Mutating an antibody Fv against a Priestia DUF4183 protein

The target is a DUF4183 domain-containing protein from Priestia, possibly a single domain of it. Its site consists mainly of two acidic loop stretches and the adjoining strands.

Target sequence: MATTSLLYVTSSDGEKLEYTDSDASPNSETNEILSPSEVSYINLFINGMIQPQSNYTVEKGKLVLNEPLEETTPIVLQFIIIN

Starting design: VH: QVQLVQSGAEVKKPGSSVKVSCKASGYTDDSYAMHWVRQAPGQGLEWIGYIVLLRDLTEYNQKFKDKATITADESTNTAYMELSSLRSEDTAVYYCARREGGHAYWGQGTLVTVSS VL: DIQMTQSPSTLSASVGDRVTITCSASSSVVAVHWYQQKPGKAPKLLIYTTDKLASGVPARFSGSGSGTEFTLTISSLQPDDFATYYCHQIHRNRYTFGQGTKVEVK

Structure prediction before any mutation:
């Protein structure tokens, strides 16, 4: 059983709730935000802290937070694919 | 490219209310905060609050919590700010504004004059 | 809320001068943004996130700082730079502006 982990990395601008594929930093392993239906599961880390799924929504190409983050806060989406 | 166009100047009596509009042309990203800022004559900038349409999320400066009500109509790309119980010290230019990274967009300002 | 205090309140300068404006926060903040405003006009963004130059802003403007102390520098003042400058920050989703610094002709 093979496990693949892909990271989408960005940081908050202090103003917006929605992050898209175009917001991916150069340090990302993928610049595409995958749908929950394309992966086994998704983790969100804000400033290194894993977030409960009730704090955000993910769909193809979009991450939406419930409230704005302080500017420069690191944001990491981890996509886990188990084959 | 975003342009913010505000409603025209208002002259109001003390005790009345006023509703200022801010229409965004080309605005499609309702996940960004839209701020309201005022500037009394000869004074500095004072933040009133913001709205983020995507979550219908508002925040207010404590000073304005009982004075201002911020709303929006996504279908018309228009934000609104209503000021209640107007007093002479509410006379100011009121701006709507948003910032997307290194790009800032400000409305032209709406002068609200409160006098008898 | 965090108070932002600018100094000086007014600065007299000549074209070509190096101008420095400071902004002090009442407690530590992550970043500060700088705006320029001319009479009768809406503010214009100069510097965002402490040290990043906004789109279309001349390279003579720069920003620096961390914690509670931040600066805006104009390396060689031009006639277009006589204006009022504001710093501001967001802390816990709340905006705070400094009181402004007027840069005027000496």
């Amino acid at each position: 059983m093979a496990t693949t982990s892909l990271l989408y990395v960005t940081s908050s601008d202090g103003e917006k709730l929605e992050y898209t594929d175009s917001d991916a930093s150069p340090n990302s392993e993928t610049n595409e935000i995958l749908s929950p239906s394309e992966v086994s599961y998704i983790n969100l880390f804000i400033n290194g802290m894993i977030q409960p799924q009730s704090n955000y929504t993910v769909e193809k190409g979009k991450l939406v937070l419930n409230e704005p983050l302080e500017e420069t806060t690191p944001i990491v989406l981890q996509f886990i694919i188990i084959n | 490219q975003v342009q913010l166009v505000q409603s025209g100047a208002e002259v109001k009596k003390p005790g009345s209310s006023v509703k200022v509009s801010c229409k965004a042309s080309g605005y499609t990203d309702d996940s960004y905060a839209m701020h309201w800022v005022r500037q009394a004559p000869g004074q500095g900038l004072e933040w009133i609050g913001y709205i983020v349409l995507l979550r219908d999320l508002t925040e207010y400066n404590q000073k304005f919590k009982d004075k201002a009500t911020i709303t929006a109509d996504e279908s018309t790309n228009t934000a609104y700010m209503e000021l209640s119980s107007l007093r002479s010290e509410d006379t100011a230019v009121y701006y709507c504004a948003r910032r997307e990274g290194g790009h800032a967009y400000w409305g032209q300002g709406t002068l609200v004059t409160v006098s008898s | 809320d965090i108070q932002m205090t600018q100094s000086p309140s007014t600065l007299s300068a000549s074209v070509g001068d190096r101008v420095t404006i400071t902004c002090s926060a009442s407690s530590s903040v992550v970043a500060v943004h700088w705006y320029q405003q001319k009479p009768g006009k809406a503010p214009k963004l100069l510097i965002y996130t402490t040290d990043k130059l906004a789109s279309g802003v001349p390279a003579r403007f720069s920003g620096s700082g961390s914690g509670t102390e931040f600066t805006l520098t104009i390396s060689s003042l031009q006639p277009d730079d006589f204006a009022t400058y504001y710093c501001h920050q967001i802390h816990r989703n709340r905006y705070t502006f400094g009181q402004g610094t007027k840069v005027e002709v000496k």

Numbering is sequential along each chain, and residues without a heavy-chain or light-chain label are the target's. All structures and outcomes here are computed predictions, untested by experiment. Each step is compared with the working design, the best so far.

The first step combines heavy-chain alanine 33 to tyrosine, heavy-chain arginine 55 to tyrosine and light-chain histidine 33 to arginine, and ranks far worse. The original residues hydrogen-bond to Glu15, Asn66 and Glu71, respectively, the alanine through its backbone. The variant cannot be placed reliably on the target, so the cause is unclear.

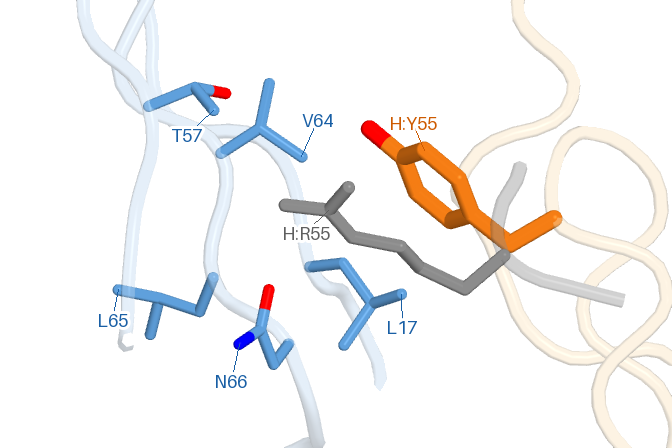
Heavy-chain arginine 55 to tyrosine, laid onto the earlier pose near Leu17, Val64, Leu65 and Asn66, with the old side chain gray, the new one orange and target residues blue. Only one of the repeated predictions is pictured each time, with dashes for its possible hydrogen bonds; the text goes by what most predictions agree on, which may be fewer bonds.

Heavy-chain valine 52 to isoleucine, in CDR-H2, raises predicted affinity. Valine rests against Leu17, while isoleucine also reaches Pro68, probably filling this nonpolar patch better. The mutation enters the working design.

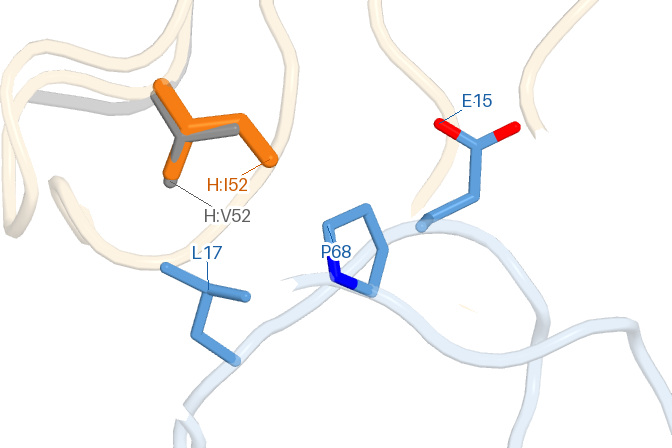
Heavy-chain valine 52 to isoleucine, with Glu15, Leu17 and Pro68.

Heavy-chain methionine 34 to leucine, light-chain isoleucine 90 to glycine and light-chain asparagine 93 to glycine together leave predicted affinity about the same. The old residues at most graze the target, and their replacements make no lasting contact, so little appears to be at stake. None is kept.

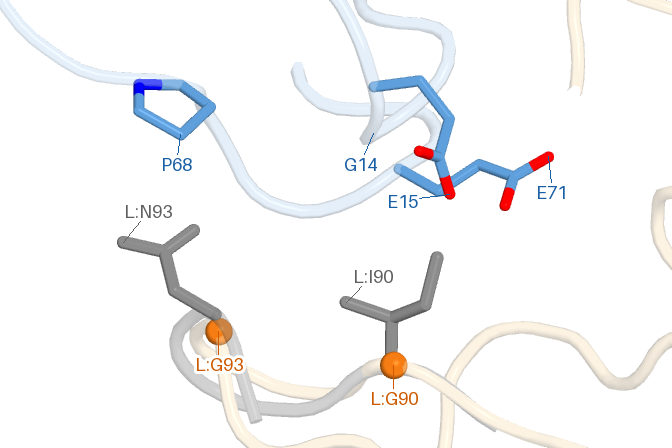
Light-chain isoleucine 90 and asparagine 93 to glycine, with Gly14, Glu15, Pro68 and Glu71.

With heavy-chain isoleucine 52 to leucine, light-chain valine 30 to histidine and light-chain threonine 49 to serine, the design is far less likely to bind, by the model. Previously the isoleucine covers Leu17 and Pro68, the valine meets Thr72 and the threonine hydrogen-bonds to Glu71. No dependable pose emerges. Each mutation removes a beta-branched side chain, whose shape may matter, but their effects cannot be separated.

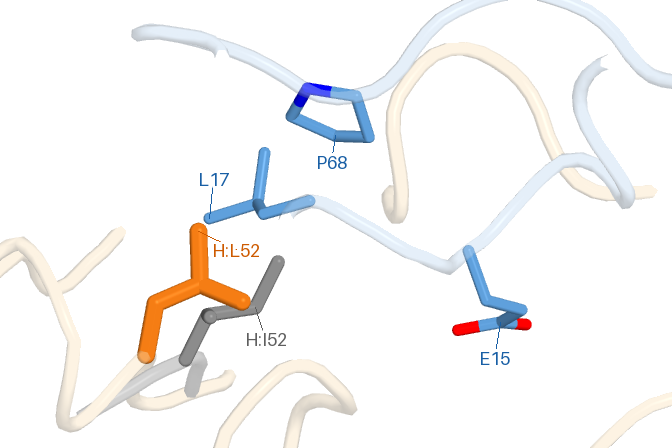
Heavy-chain isoleucine 52 to leucine, with Glu15, Leu17 and Pro68.

Light-chain arginine 92 to aspartate, in CDR-L3, is predicted to be harmless, with no gain. A backbone hydrogen bond to Glu70 disappears, but the arginine has no salt bridge to lose, which may explain the tolerance for reversed charge. The arginine stays.

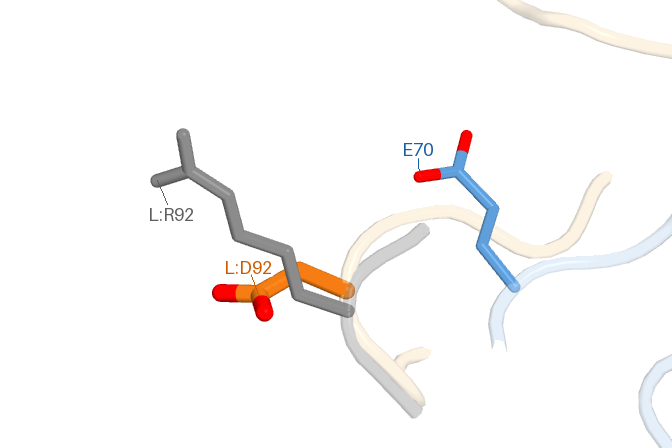
Light-chain arginine 92 to aspartate, with Glu70.

Light-chain isoleucine 90 to threonine ranks better and is retained. Isoleucine brushes Gly14, Glu15 and Glu71, threonine brushes Glu70 and Glu71, and nearby light-chain Asn93 settles against Pro68. A small polar residue may suit these acidic surroundings, though such slight contacts do not establish the reason.

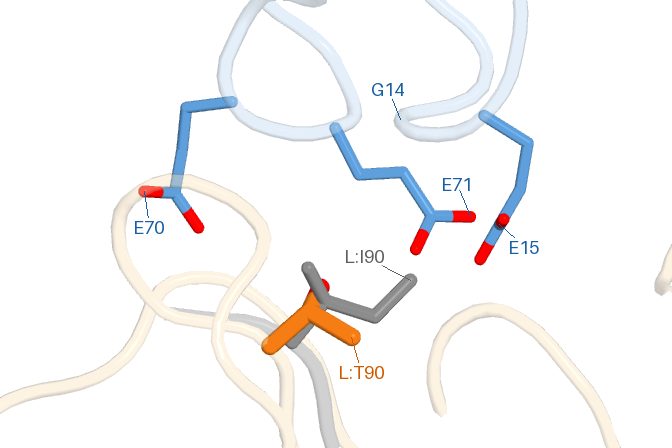
Light-chain isoleucine 90 to threonine, with Gly14, Glu15, Glu70 and Glu71.

Next come heavy-chain arginine 55 to lysine and light-chain histidine 33 to arginine, and predicted affinity increases. The lysine keeps contact with Leu17 and Asn66 but gives up hydrogen bonds to Thr57 and the Val64 and Leu65 backbone. The new arginine replaces a hydrogen bond to Glu71 with salt bridges to Glu15 and Glu71, while heavy-chain Arg99 loses its bridge to Glu15. Positive charge between these glutamates plausibly helps, although neither mutation is tested alone. Both are kept, suggesting that the first step's loss involves the tyrosines.

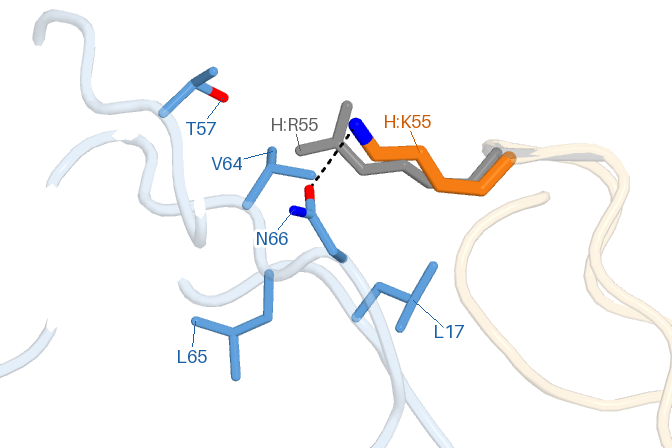
Heavy-chain arginine 55 to lysine, with Leu17, Thr57, Val64, Leu65 and Asn66.

Three light-chain mutations, alanine 31 to valine, arginine 92 to asparagine and asparagine 93 to arginine, are together predicted to be helpful. The valine reaches Glu71, which alanine does not, and position 92 goes from grazing Glu70 to a backbone hydrogen bond with it. Position 93, previously unengaged, now forms a salt bridge with Glu67, lies against Pro68 and hydrogen-bonds to its backbone. The positive charge seems better placed here, but the credit is shared. All three carry forward.

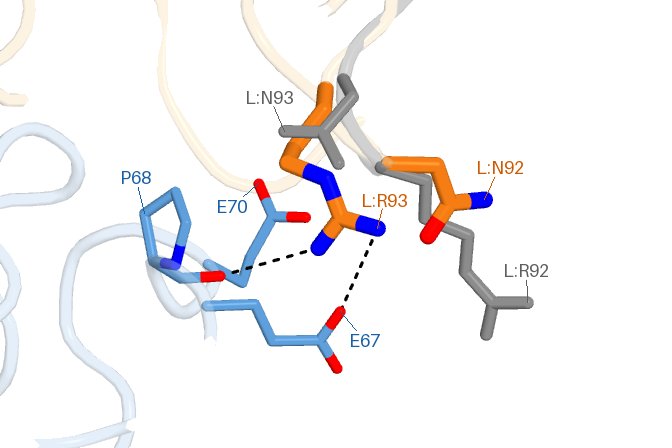
Light-chain asparagine 93 to arginine and arginine 92 to asparagine, with Glu67, Pro68 and Glu70.

On combining heavy-chain alanine 33 to phenylalanine, light-chain tyrosine 48 to lysine and light-chain tyrosine 95 to phenylalanine, predicted affinity falls steeply. Heavy-chain Phe33 presses against Glu15 and Pro68 but lacks alanine's backbone hydrogen bond to Glu15, and heavy-chain Arg99 loses its salt bridge to Glu71. The light-chain positions lose only faint contacts. As in the first step, a ring at heavy-chain 33 may be too bulky.

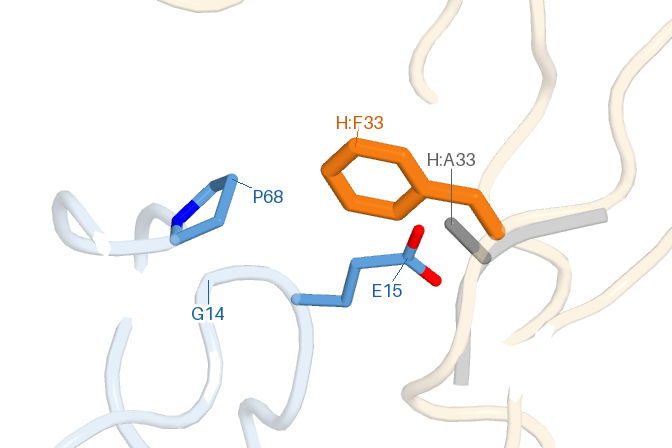
Heavy-chain alanine 33 to phenylalanine, with Gly14, Glu15 and Pro68.

Heavy-chain serine 31 to threonine, in CDR-H1, decreases predicted affinity. The backbone hydrogen bond to Leu17 and contact with Glu18 survive, but packing against Leu17 is lost. The added methyl group may hinder a close fit.

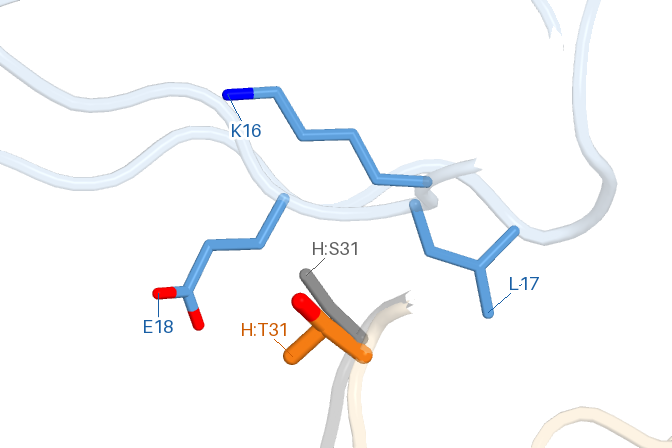
Heavy-chain serine 31 to threonine, with Lys16, Leu17 and Glu18.

Heavy-chain tyrosine 50 to glutamate, light-chain arginine 33 to lysine and light-chain threonine 49 to valine jointly rank far worse. The lysine pairs with Glu71 but not Glu15, and the valine lacks the hydroxyl for threonine's hydrogen bond to Glu71. The glutamate, like the tyrosine, only skims Pro68, yet brings negative charge toward an acidic surface. Any of these could contribute.

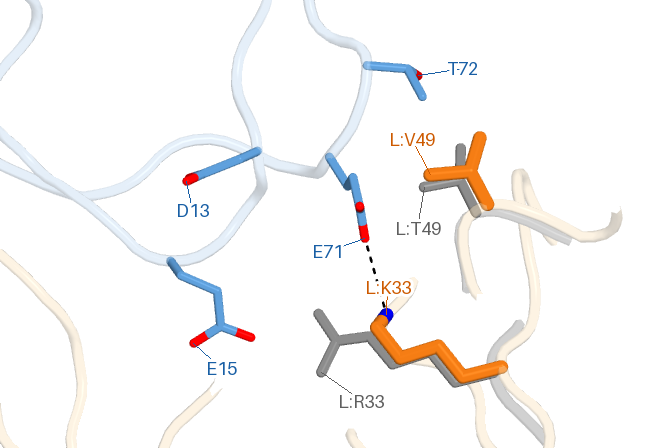
Light-chain arginine 33 to lysine and threonine 49 to valine, with Asp13, Glu15, Glu71 and Thr72.

Heavy-chain leucine 54 to glycine is predicted to be very harmful. Light contacts with Leu17, Glu18 and Val64 vanish, as does the hydrogen bond from heavy-chain Lys55 to Asn66. These losses look small for so large an effect; glycine may also loosen CDR-H2.

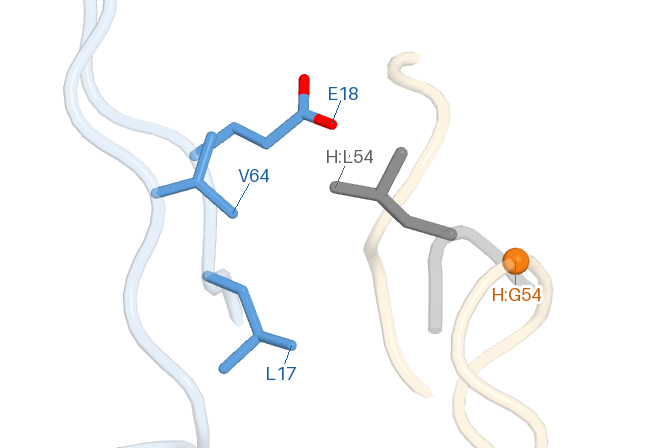
Heavy-chain leucine 54 to glycine, with Leu17, Glu18 and Val64.

After heavy-chain leucine 57 to serine, heavy-chain arginine 99 to aspartate and light-chain histidine 91 to glutamate, predicted affinity decreases sharply. The aspartate, in CDR-H3, forfeits a salt bridge to Glu71 and a hydrogen bond to the Asp13 backbone, and sits near Glu15. The glutamate faces Glu70, to which histidine is hydrogen-bonded, while the serine loses marginal contacts with Glu67 and Pro68. Charge repulsion is a likely cause.

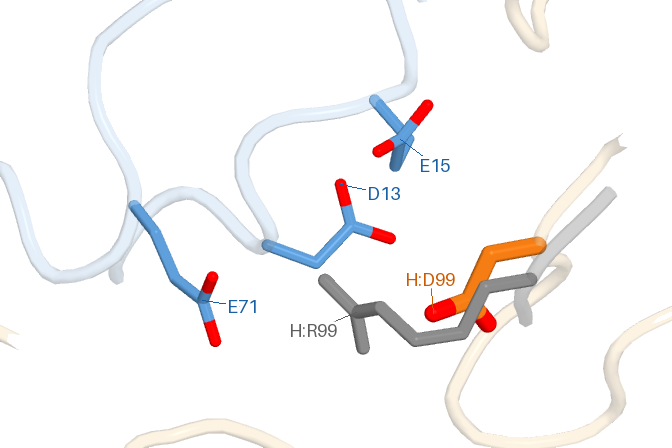
Heavy-chain arginine 99 to aspartate, with Asp13, Glu15 and Glu71.

Heavy-chain serine 31 to threonine returns alongside heavy-chain tyrosine 32 to histidine and light-chain threonine 49 to alanine, and the variant ranks far worse. Packing against Leu17 is again lost, the histidine keeps Lys16 but not Glu15, and the alanine cannot hydrogen-bond to Glu71. The drop exceeds that of the serine mutation alone, implicating one or both additions.

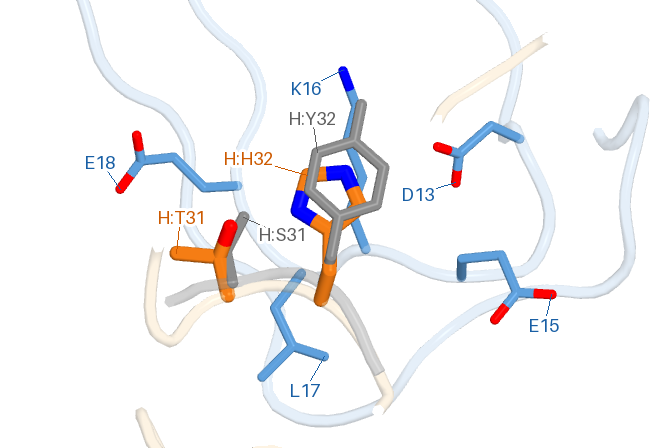
Heavy-chain serine 31 to threonine and tyrosine 32 to histidine, with Asp13, Glu15, Lys16, Leu17 and Glu18.

Heavy-chain lysine 55 to glutamine, light-chain valine 30 to tyrosine and light-chain tyrosine 95 to asparagine make binding far less likely, by the model. The neutral glutamine stays against Leu17 but hydrogen-bonds to the Leu65 backbone instead of Asn66. The new tyrosine still meets Glu70, though light-chain His91 loses its hydrogen bond there, and the asparagine gives up a faint contact with Gly14. Lost charge or added bulk may be responsible.

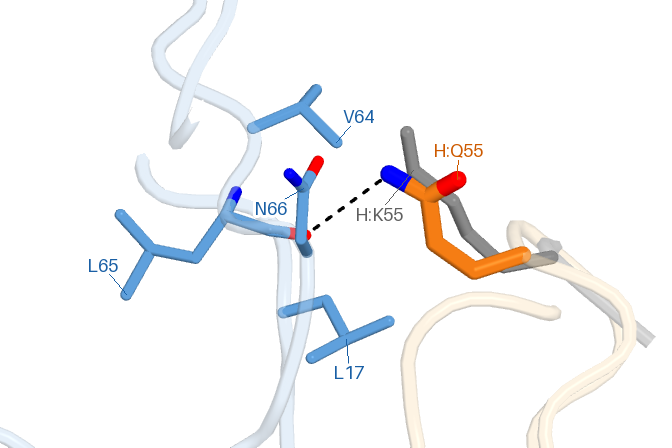
Heavy-chain lysine 55 to glutamine, with Leu17, Val64, Leu65 and Asn66.

The best design is therefore that of the eighth step, which ranks far better than the start and has a confidently predicted interface. It carries heavy-chain Ile52 and Lys55 and light-chain Val31, Arg33, Thr90, Asn92 and Arg93.

Final design: VH: QVQLVQSGAEVKKPGSSVKVSCKASGYTDDSYAMHWVRQAPGQGLEWIGYIILLKDLTEYNQKFKDKATITADESTNTAYMELSSLRSEDTAVYYCARREGGHAYWGQGTLVTVSS VL: DIQMTQSPSTLSASVGDRVTITCSASSSVVVVRWYQQKPGKAPKLLIYTTDKLASGVPARFSGSGSGTEFTLTISSLQPDDFATYYCHQTHNRRYTFGQGTKVEVK

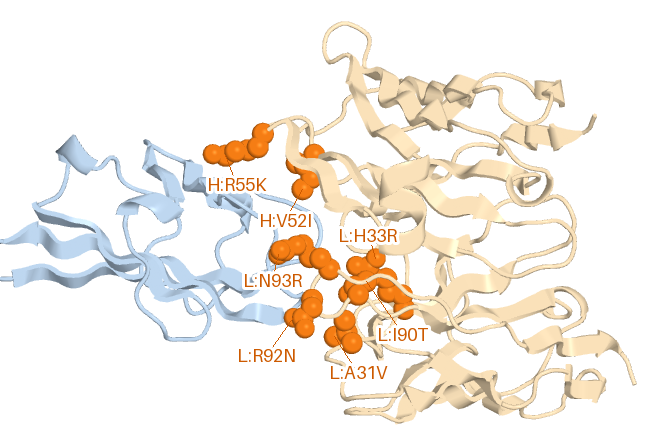
The final complex, with the target pale blue, the binder pale orange and side chains that differ from the start as orange spheres.

Against this target, the predictions favor arginines at light-chain 33 and heavy-chain 99, facing Glu15 and Glu71, and at light-chain 93, facing Glu67. They also favor hydrogen-bonding side chains, with light-chain Thr49 at Glu71, light-chain His91 at Glu70 and heavy-chain Lys55 at Asn66. Heavy-chain Ile52 supplies nonpolar cover for Leu17 and Pro68, while small residues at heavy-chain 31 and 33 appear to preserve close backbone pairing with Leu17 and Glu15. The predictions argue against threonine at heavy-chain 31 and glycine at heavy-chain 54, each tested alone. From combined mutations, they less certainly disfavor rings at heavy-chain 33 or light-chain 30, replacing light-chain Thr49, and acidic side chains pointed at the target's glutamates.